The target is the growth inhibitor PemK from an unclassified Limnohabitans.

Target sequence: MTSKPSFSVGDVVMIVFPYTDLSSNKLRPAVLITHPDRDGDFIAAAVTSKSGHEGSLPLSNTDMVAGNLKKDSYIRADKLFTFHASIVKRNIGQVKPGIVRNTLNVLCPVLGCC

Starting minibinder sequence: MSREERRRRRRFKLLGSNSLFSYLSQNGVRASVEDAIEEVVEFFRGEYDEEEPRRTARRLIRRIREAFQ

All structures and outcomes below came from a structural model, so they are plausible predictions that no experiment has checked.

The first trial made K13S+S25G in the binder's first helix. The starting design had no reliable placement on the target, so neither old residue had known contacts. The variant was predicted to bind more weakly and was dropped. It had no reliable placement either, leaving no contacts to explain the result, although glycine does tend to destabilize a helix.

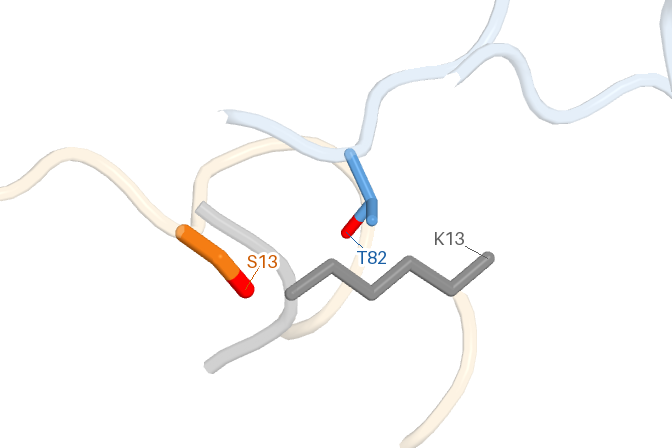
K13S near target T82, with the old binder laid onto the new pose; in the close-ups, the old side chain is gray, the new one orange and target residues blue. Dashes in these pictures mark polar contacts in a single prediction; only those that persist from model to model count as bonds in the text.

Trial 2 tried R11K+K13R, exchanging two basic residues in the same helix, again without known contacts. Predicted binding stayed about the same, and the starting design remained the parent sequence. The binder's position was still uncertain. Both substitutions preserved a positive charge on a long side chain, which may be why little changed.

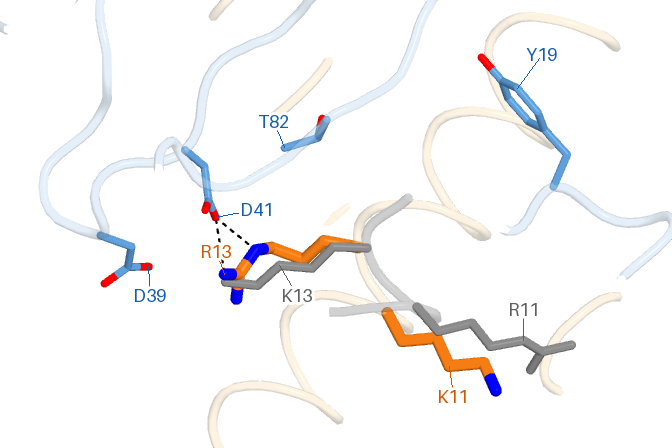
R11K and K13R with target Y19, D39, D41 and T82.

Next came F21L, also in the first helix, where the phenylalanine had no identifiable partner. This variant was a better predicted binder and became the parent sequence. The binder now had a defined position, with its L21 resting against target L80, F81 and T82. Leucine probably fitted this largely hydrophobic strand more easily than a rigid ring did, at least with the neighbors it then had.

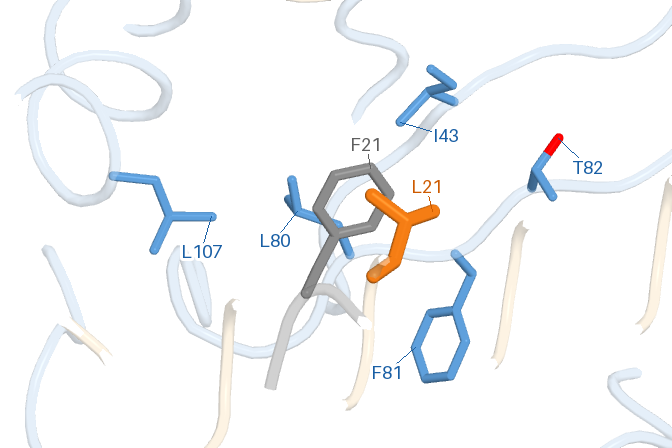
F21L with target I43, L80, F81, T82 and L107.

Trial 4 combined L14F+F68Y. Binder L14, in the first helix, only grazed target D41 and T82. Binder F68, in the third helix, lay against target L104, N105, C108 and C113 and made a backbone hydrogen bond to R101. The pair was predicted to be helpful, and both were kept. The new F14 only brushed target P18 and T82, while Y68 added a hydrogen bond to N105 and packed against R101 and L111, though no longer C108. Tyrosine plausibly suited this mixed surface by offering both a ring and a hydroxyl, but the gain could not be assigned to either substitution alone.

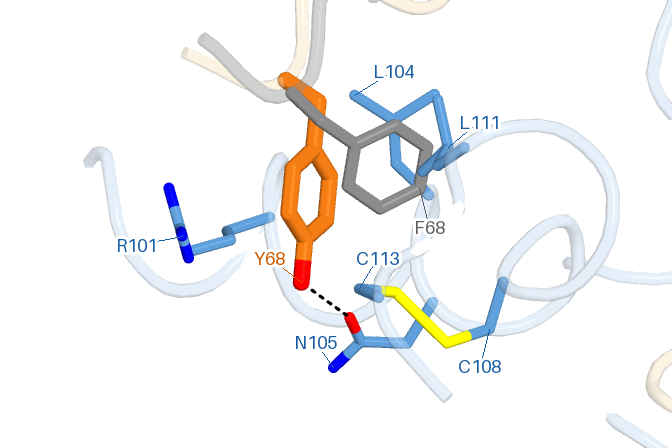
F68Y with target R101, L104, N105, C108, L111 and C113.

In trial 5, V33Q replaced a valine in the binder's second helix that sat against target V110. The result was expected to be a much weaker binder and was discarded. The glutamine hardly reached target G112, and the binder adopted a different pose. A polar amide is a poor partner for valine, so losing this small hydrophobic contact probably unsettled the wider arrangement.

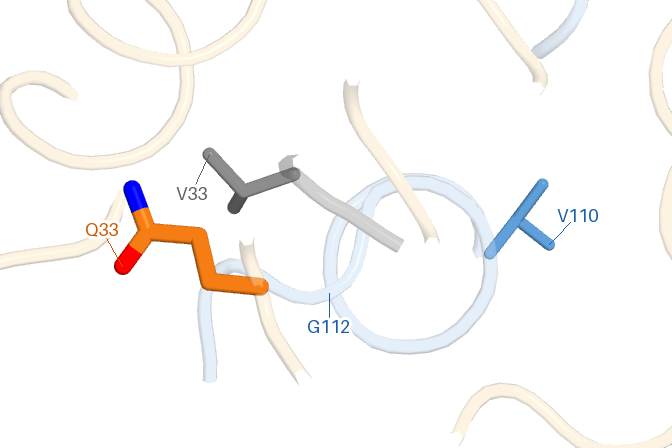
V33Q with target V110 and G112.

R10Y+F14Y then changed neighboring turns of the first helix. Binder R10 had no consistent partner, and F14 lightly touched target P18 and T82. The variant was predicted to bind much worse, so the parent sequence stood. Y10 packed against target Y19, and Y14 hydrogen-bonded to D41 and lay on T82 and F83. However, binder K13 lost its salt bridge to target D37, and binder L21 came away from I43 and T82. The tyrosines may have gained local contacts by pulling the helix out of place, with less positive charge near the target's aspartates as a further cost.

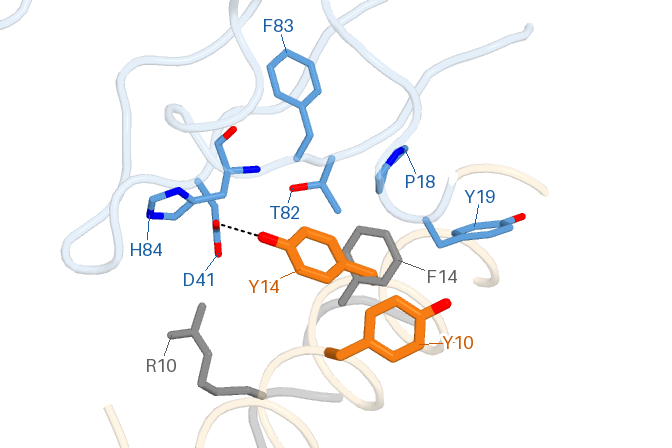
R10Y and F14Y with target P18, Y19, D41, T82, F83 and H84.

Trial 7 introduced S25D+I61R. Binder S25 hydrogen-bonded to the backbone of target D78 and touched D78 and L80, while I61, in the third helix, packed against target V110. Together the substitutions were predicted to be very harmful, and neither was retained. The binder no longer had a dependable position. An aspartate beside target D78 would likely be repelled, and an arginine would bring charge onto a hydrophobic patch, so either could have been responsible.

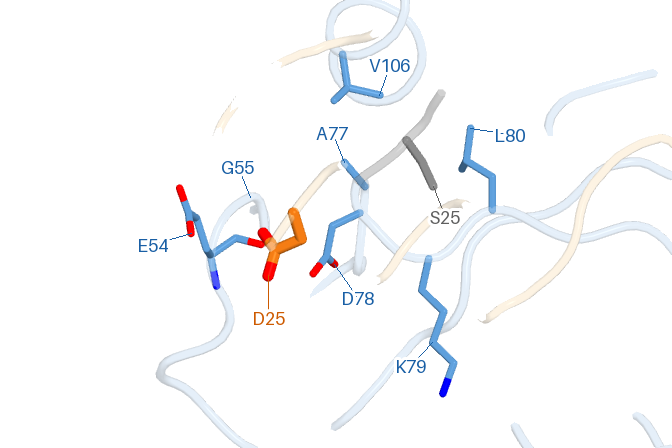
S25D with target E54, D78, L80, V106 and their neighbors, the variant laid onto the earlier design's pose.

Trial 8 was N18V+Q69D. Binder N18, in the first helix, lay against target F81 and hydrogen-bonded to the backbone of T82, whereas the terminal Q69 just skimmed target R101. This was a poorer predicted binder and was set aside. V18 made only faint contact with target L80 and F81, and D69 still just skimmed R101. Binder R11, F14 and S17 gained packing, but K13 lost its salt bridge to target D37, and L21 lost I43 and F81. Valine's side chain cannot hydrogen-bond, which probably removed an anchor on the target strand.

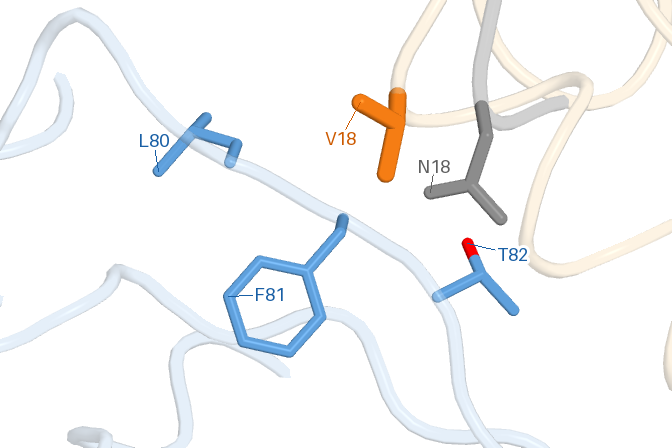
N18V with target L80, F81 and T82.

In trial 9, L21F+S25I restored the original phenylalanine and changed the serine one turn away. Binder L21 had been packing on target I43, L80, F81 and T82, and S25 on D78 and L80, with its hydrogen bond to the D78 backbone. The variant was predicted to bind far more tightly and became the parent sequence. F21 now met target L80, L107 and L111, and I25 lay against E54, D78, V106 and L107. Further along the helix, binder R10 gained a salt bridge to target D41, a hydrogen bond to the D39 backbone and contact with H84. Binder N18 lost its bond to target T82, and V33 left V110.

The larger hydrophobic pair apparently reseated the helix against the target's C-terminal helix. Since leucine had earlier been favored over phenylalanine at position 21, the preferred residue there seemed to depend on its surroundings, possibly I25 or the previously added F14 and Y68.

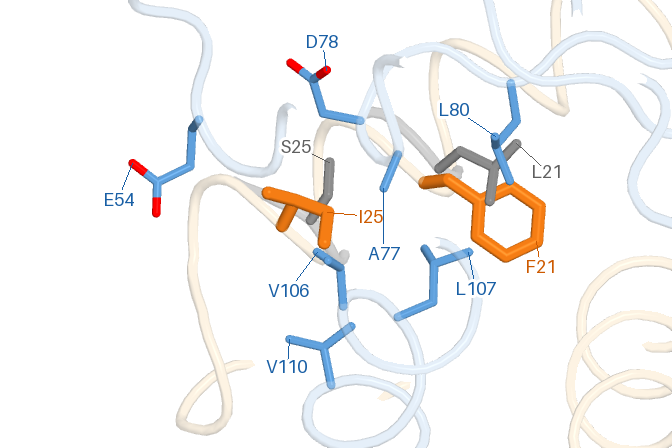
L21F and S25I with target E54, D78, L80, V106, L107 and their neighbors, the old binder laid onto the new pose.

Trial 10 paired V29P+L60I. Binder V29, in the loop after the first helix, touched target P109, and L60, in the third helix, packed against target I43 and T82. Predicted binding was essentially unchanged, and the pair was not adopted. P29 only grazed target P109 and V110, and I60 only grazed I43 and T82. Binder F14 gained a backbone hydrogen bond with target T82 and I64 reached L80, but R10 lost its bonds to D39 and D41, and K13 its salt bridge to D37. These gains and losses may have cancelled.

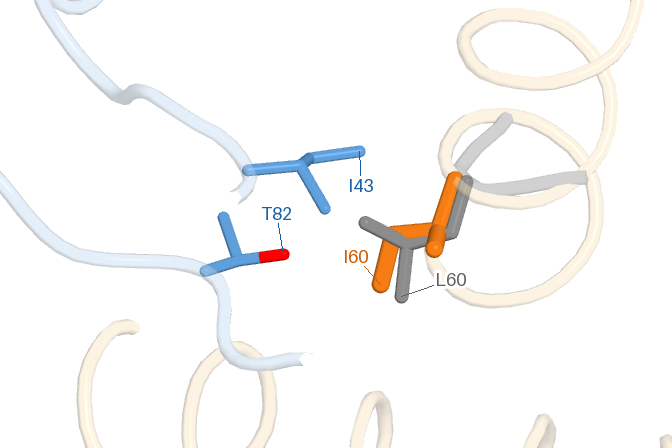
L60I with target I43 and T82.

Q26R+P53V followed, altering residues in the binder's first and third helices that had no lasting contact with the target. The variant was expected to be a stronger binder, and both substitutions were carried forward. R26 barely reached target E54, and V53 remained off the interface, so direct contacts explained little. Arginine may have been attracted to the nearby glutamate, or removing proline may have steadied the third helix.

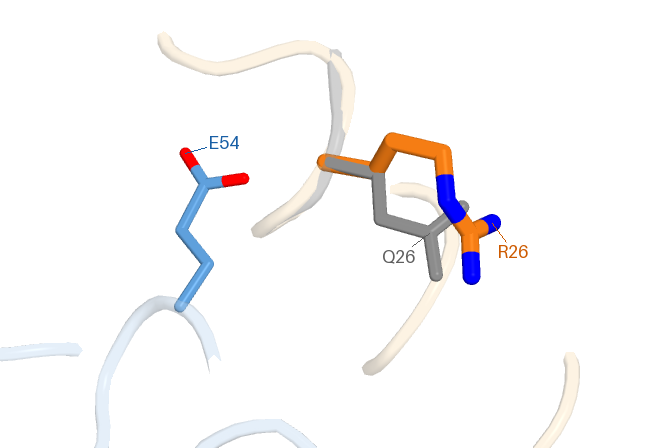
Q26R with target E54.

Trial 12 tested L15E+L60I. Binder L15, in the first helix, rested on target Y19, and L60 on target T82. This combination was predicted to bind more weakly and was rejected. E15 scarcely touched Y19, and I60 scarcely touched I43 and T82. Binder V29 gained packing on target P109, but R10 again lost its bonds to D39 and D41, and K13 its salt bridge to D37. Those losses accompanied L60I both times, suggesting that the branched isoleucine disturbed this region, although the earlier variant had been no worse overall.

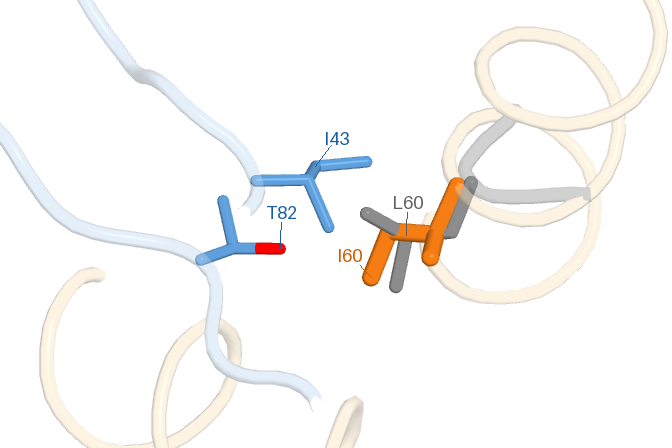
L60I with target I43 and T82.

Trial 13 used L15E+E38D, changing the same leucine on target Y19 along with a second-helix glutamate that had no regular target partner. Here too the variant was predicted to bind worse, and the parent sequence was retained. E15 again had little contact with Y19, and D38 stayed clear of the target. As the substitution shared by both weaker variants, L15E was the likelier cause, since a charged glutamate covers an aromatic ring less well than leucine does.

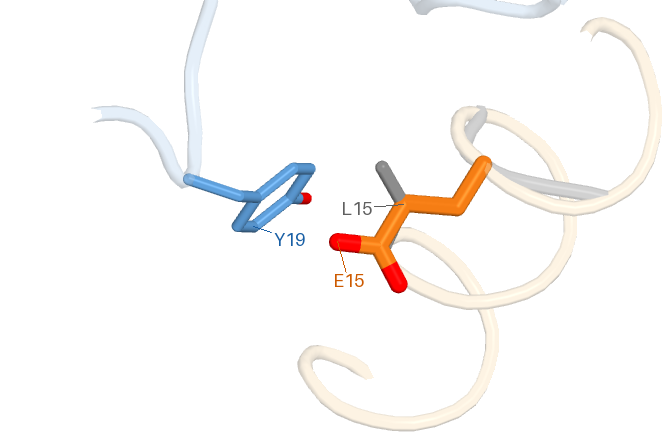
L15E with target Y19.

In trial 14, F12L+V29P changed a first-helix phenylalanine with no stable target contact and the loop valine, which by then only brushed target P109. The outcome was a better predicted binder, which took over as the parent sequence. L12 also stayed off the target, P29 lightly touched target V110, and binder F14 gained packing on T82. Such modest changes did not clearly explain the result. Proline may have stiffened the loop, but it had brought no net gain alongside L60I, so F12L may have mattered too.

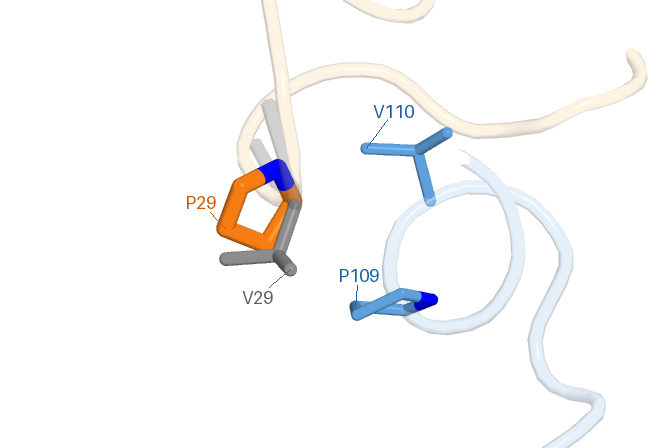
V29P with target P109 and V110.

Trial 15 made F14S+Y68F. Binder F14 was now nestled among target F17, P18, Y19, F81, T82 and F83. Y68 packed against target L104, N105, C108, C113 and C114 and hydrogen-bonded to N105. The substitutions were predicted to be harmful and were not kept. S14 hydrogen-bonded to the backbone of target T82 but packed only on Y19 and T82, while F68 lost the N105 bond and the C114 contact. Binder N18 also left target F81, and L60 shifted from T82 to I43. Serine was probably too small for the aromatic pocket, though the missing tyrosine hydroxyl may also have contributed.

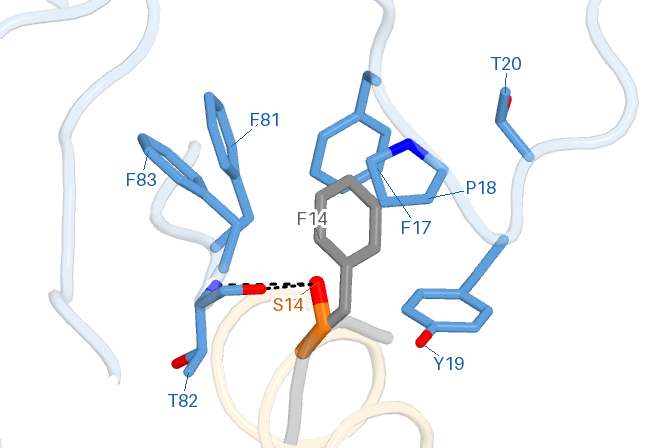
F14S with target F17, P18, Y19, T20, F81, T82 and F83.

Trial 16 shortened a third-helix side chain with I64V, where the isoleucine touched target I43, L104, L107 and L111. The substitution was predicted to be harmless but offered no advantage, so isoleucine stayed. Valine kept contact with target L107 and L111 while losing I43 and L104. Evidently the remaining hydrophobic packing was enough in the model.

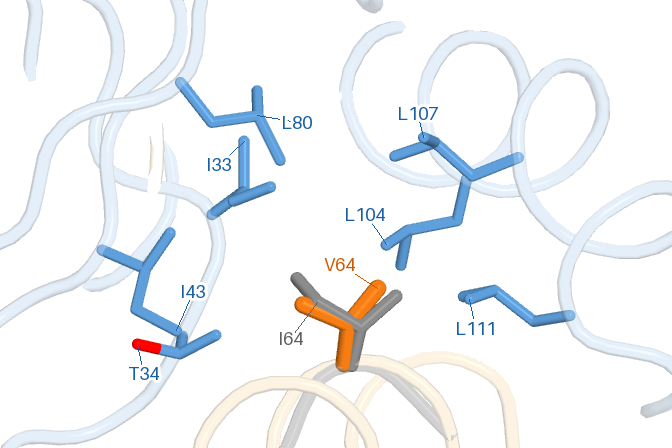
I64V with target I43, L104, L107, L111 and their neighbors.

Trial 17 was K13H+I25K. Binder K13 formed salt bridges with target D37, D39 and D41 and touched T82, while I25 lay against target E54, D78, V106 and L107. The variant was expected to be a weaker binder and was dropped. H13 kept only the T82 contact, and K25 touched D78 and V106 without forming a salt bridge. Binder R10 lost its hold on target D39 and D41. Binder R59 picked up salt bridges to D37 and D39, and I64 reached L80, but these did not compensate. Histidine, being shorter and mostly neutral, probably served the acidic loop poorly, and lysine gave up the hydrophobic contact with L107.

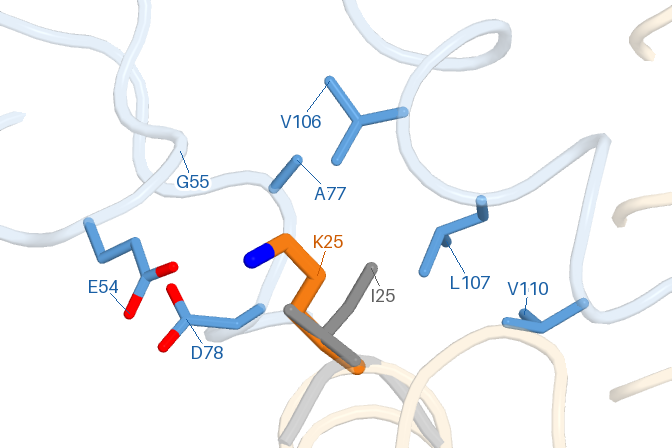
I25K with target E54, D78, V106, L107 and their neighbors.

The best design overall was the one from trial 14, carrying F12L+L14F+S25I+Q26R+V29P+P53V+F68Y relative to the start. It had a confidently modelled interface and was predicted to bind far more tightly than the starting design.

Final sequence: MSREERRRRRRLKFLGSNSLFSYLIRNGPRASVEDAIEEVVEFFRGEYDEEEVRRTARRLIRRIREAYQ

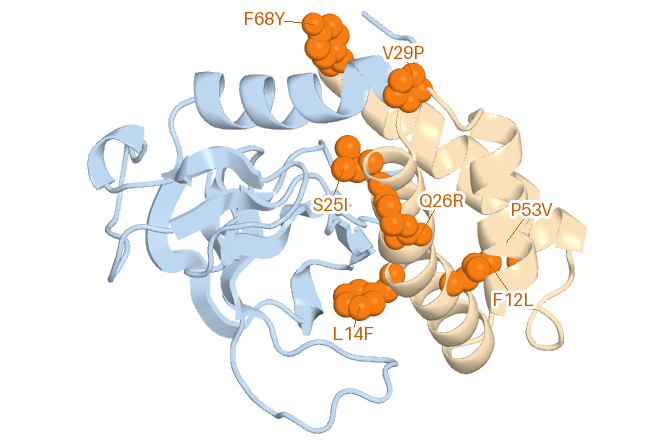
The whole final complex, with the target pale blue, the binder pale orange and side chains that differ from the start as orange spheres.

For this target, the predictions favor a hydrophobic face formed mainly by the binder's first and third helices. Binder F21 and I25 covered the patch around target L80, V106, L107 and L111, supported by L24, V33, I61 and I64, with valine also tolerated at 64. An aromatic ring suited binder position 14, among target F17, Y19, F81 and F83, and tyrosine at 68 combined packing with a hydrogen bond to target N105. Beside this face, the target's acidic loop of D37, D39 and D41 favored long, positively charged side chains, supplied by binder R10, K13 and R63. Small polar residues at binder positions 17 and 18 hydrogen-bonded to the target strand at T82 and L80.

The predictions argue against glutamine at binder position 33 and, from paired substitutions only, against charge at 15, 25 or 61, loss of positive charge at 10 or 13, valine at 18, and serine or tyrosine at 14. They also suggest judging positions 21 and 25 together, because the favored side chain at 21 changed as the interface developed.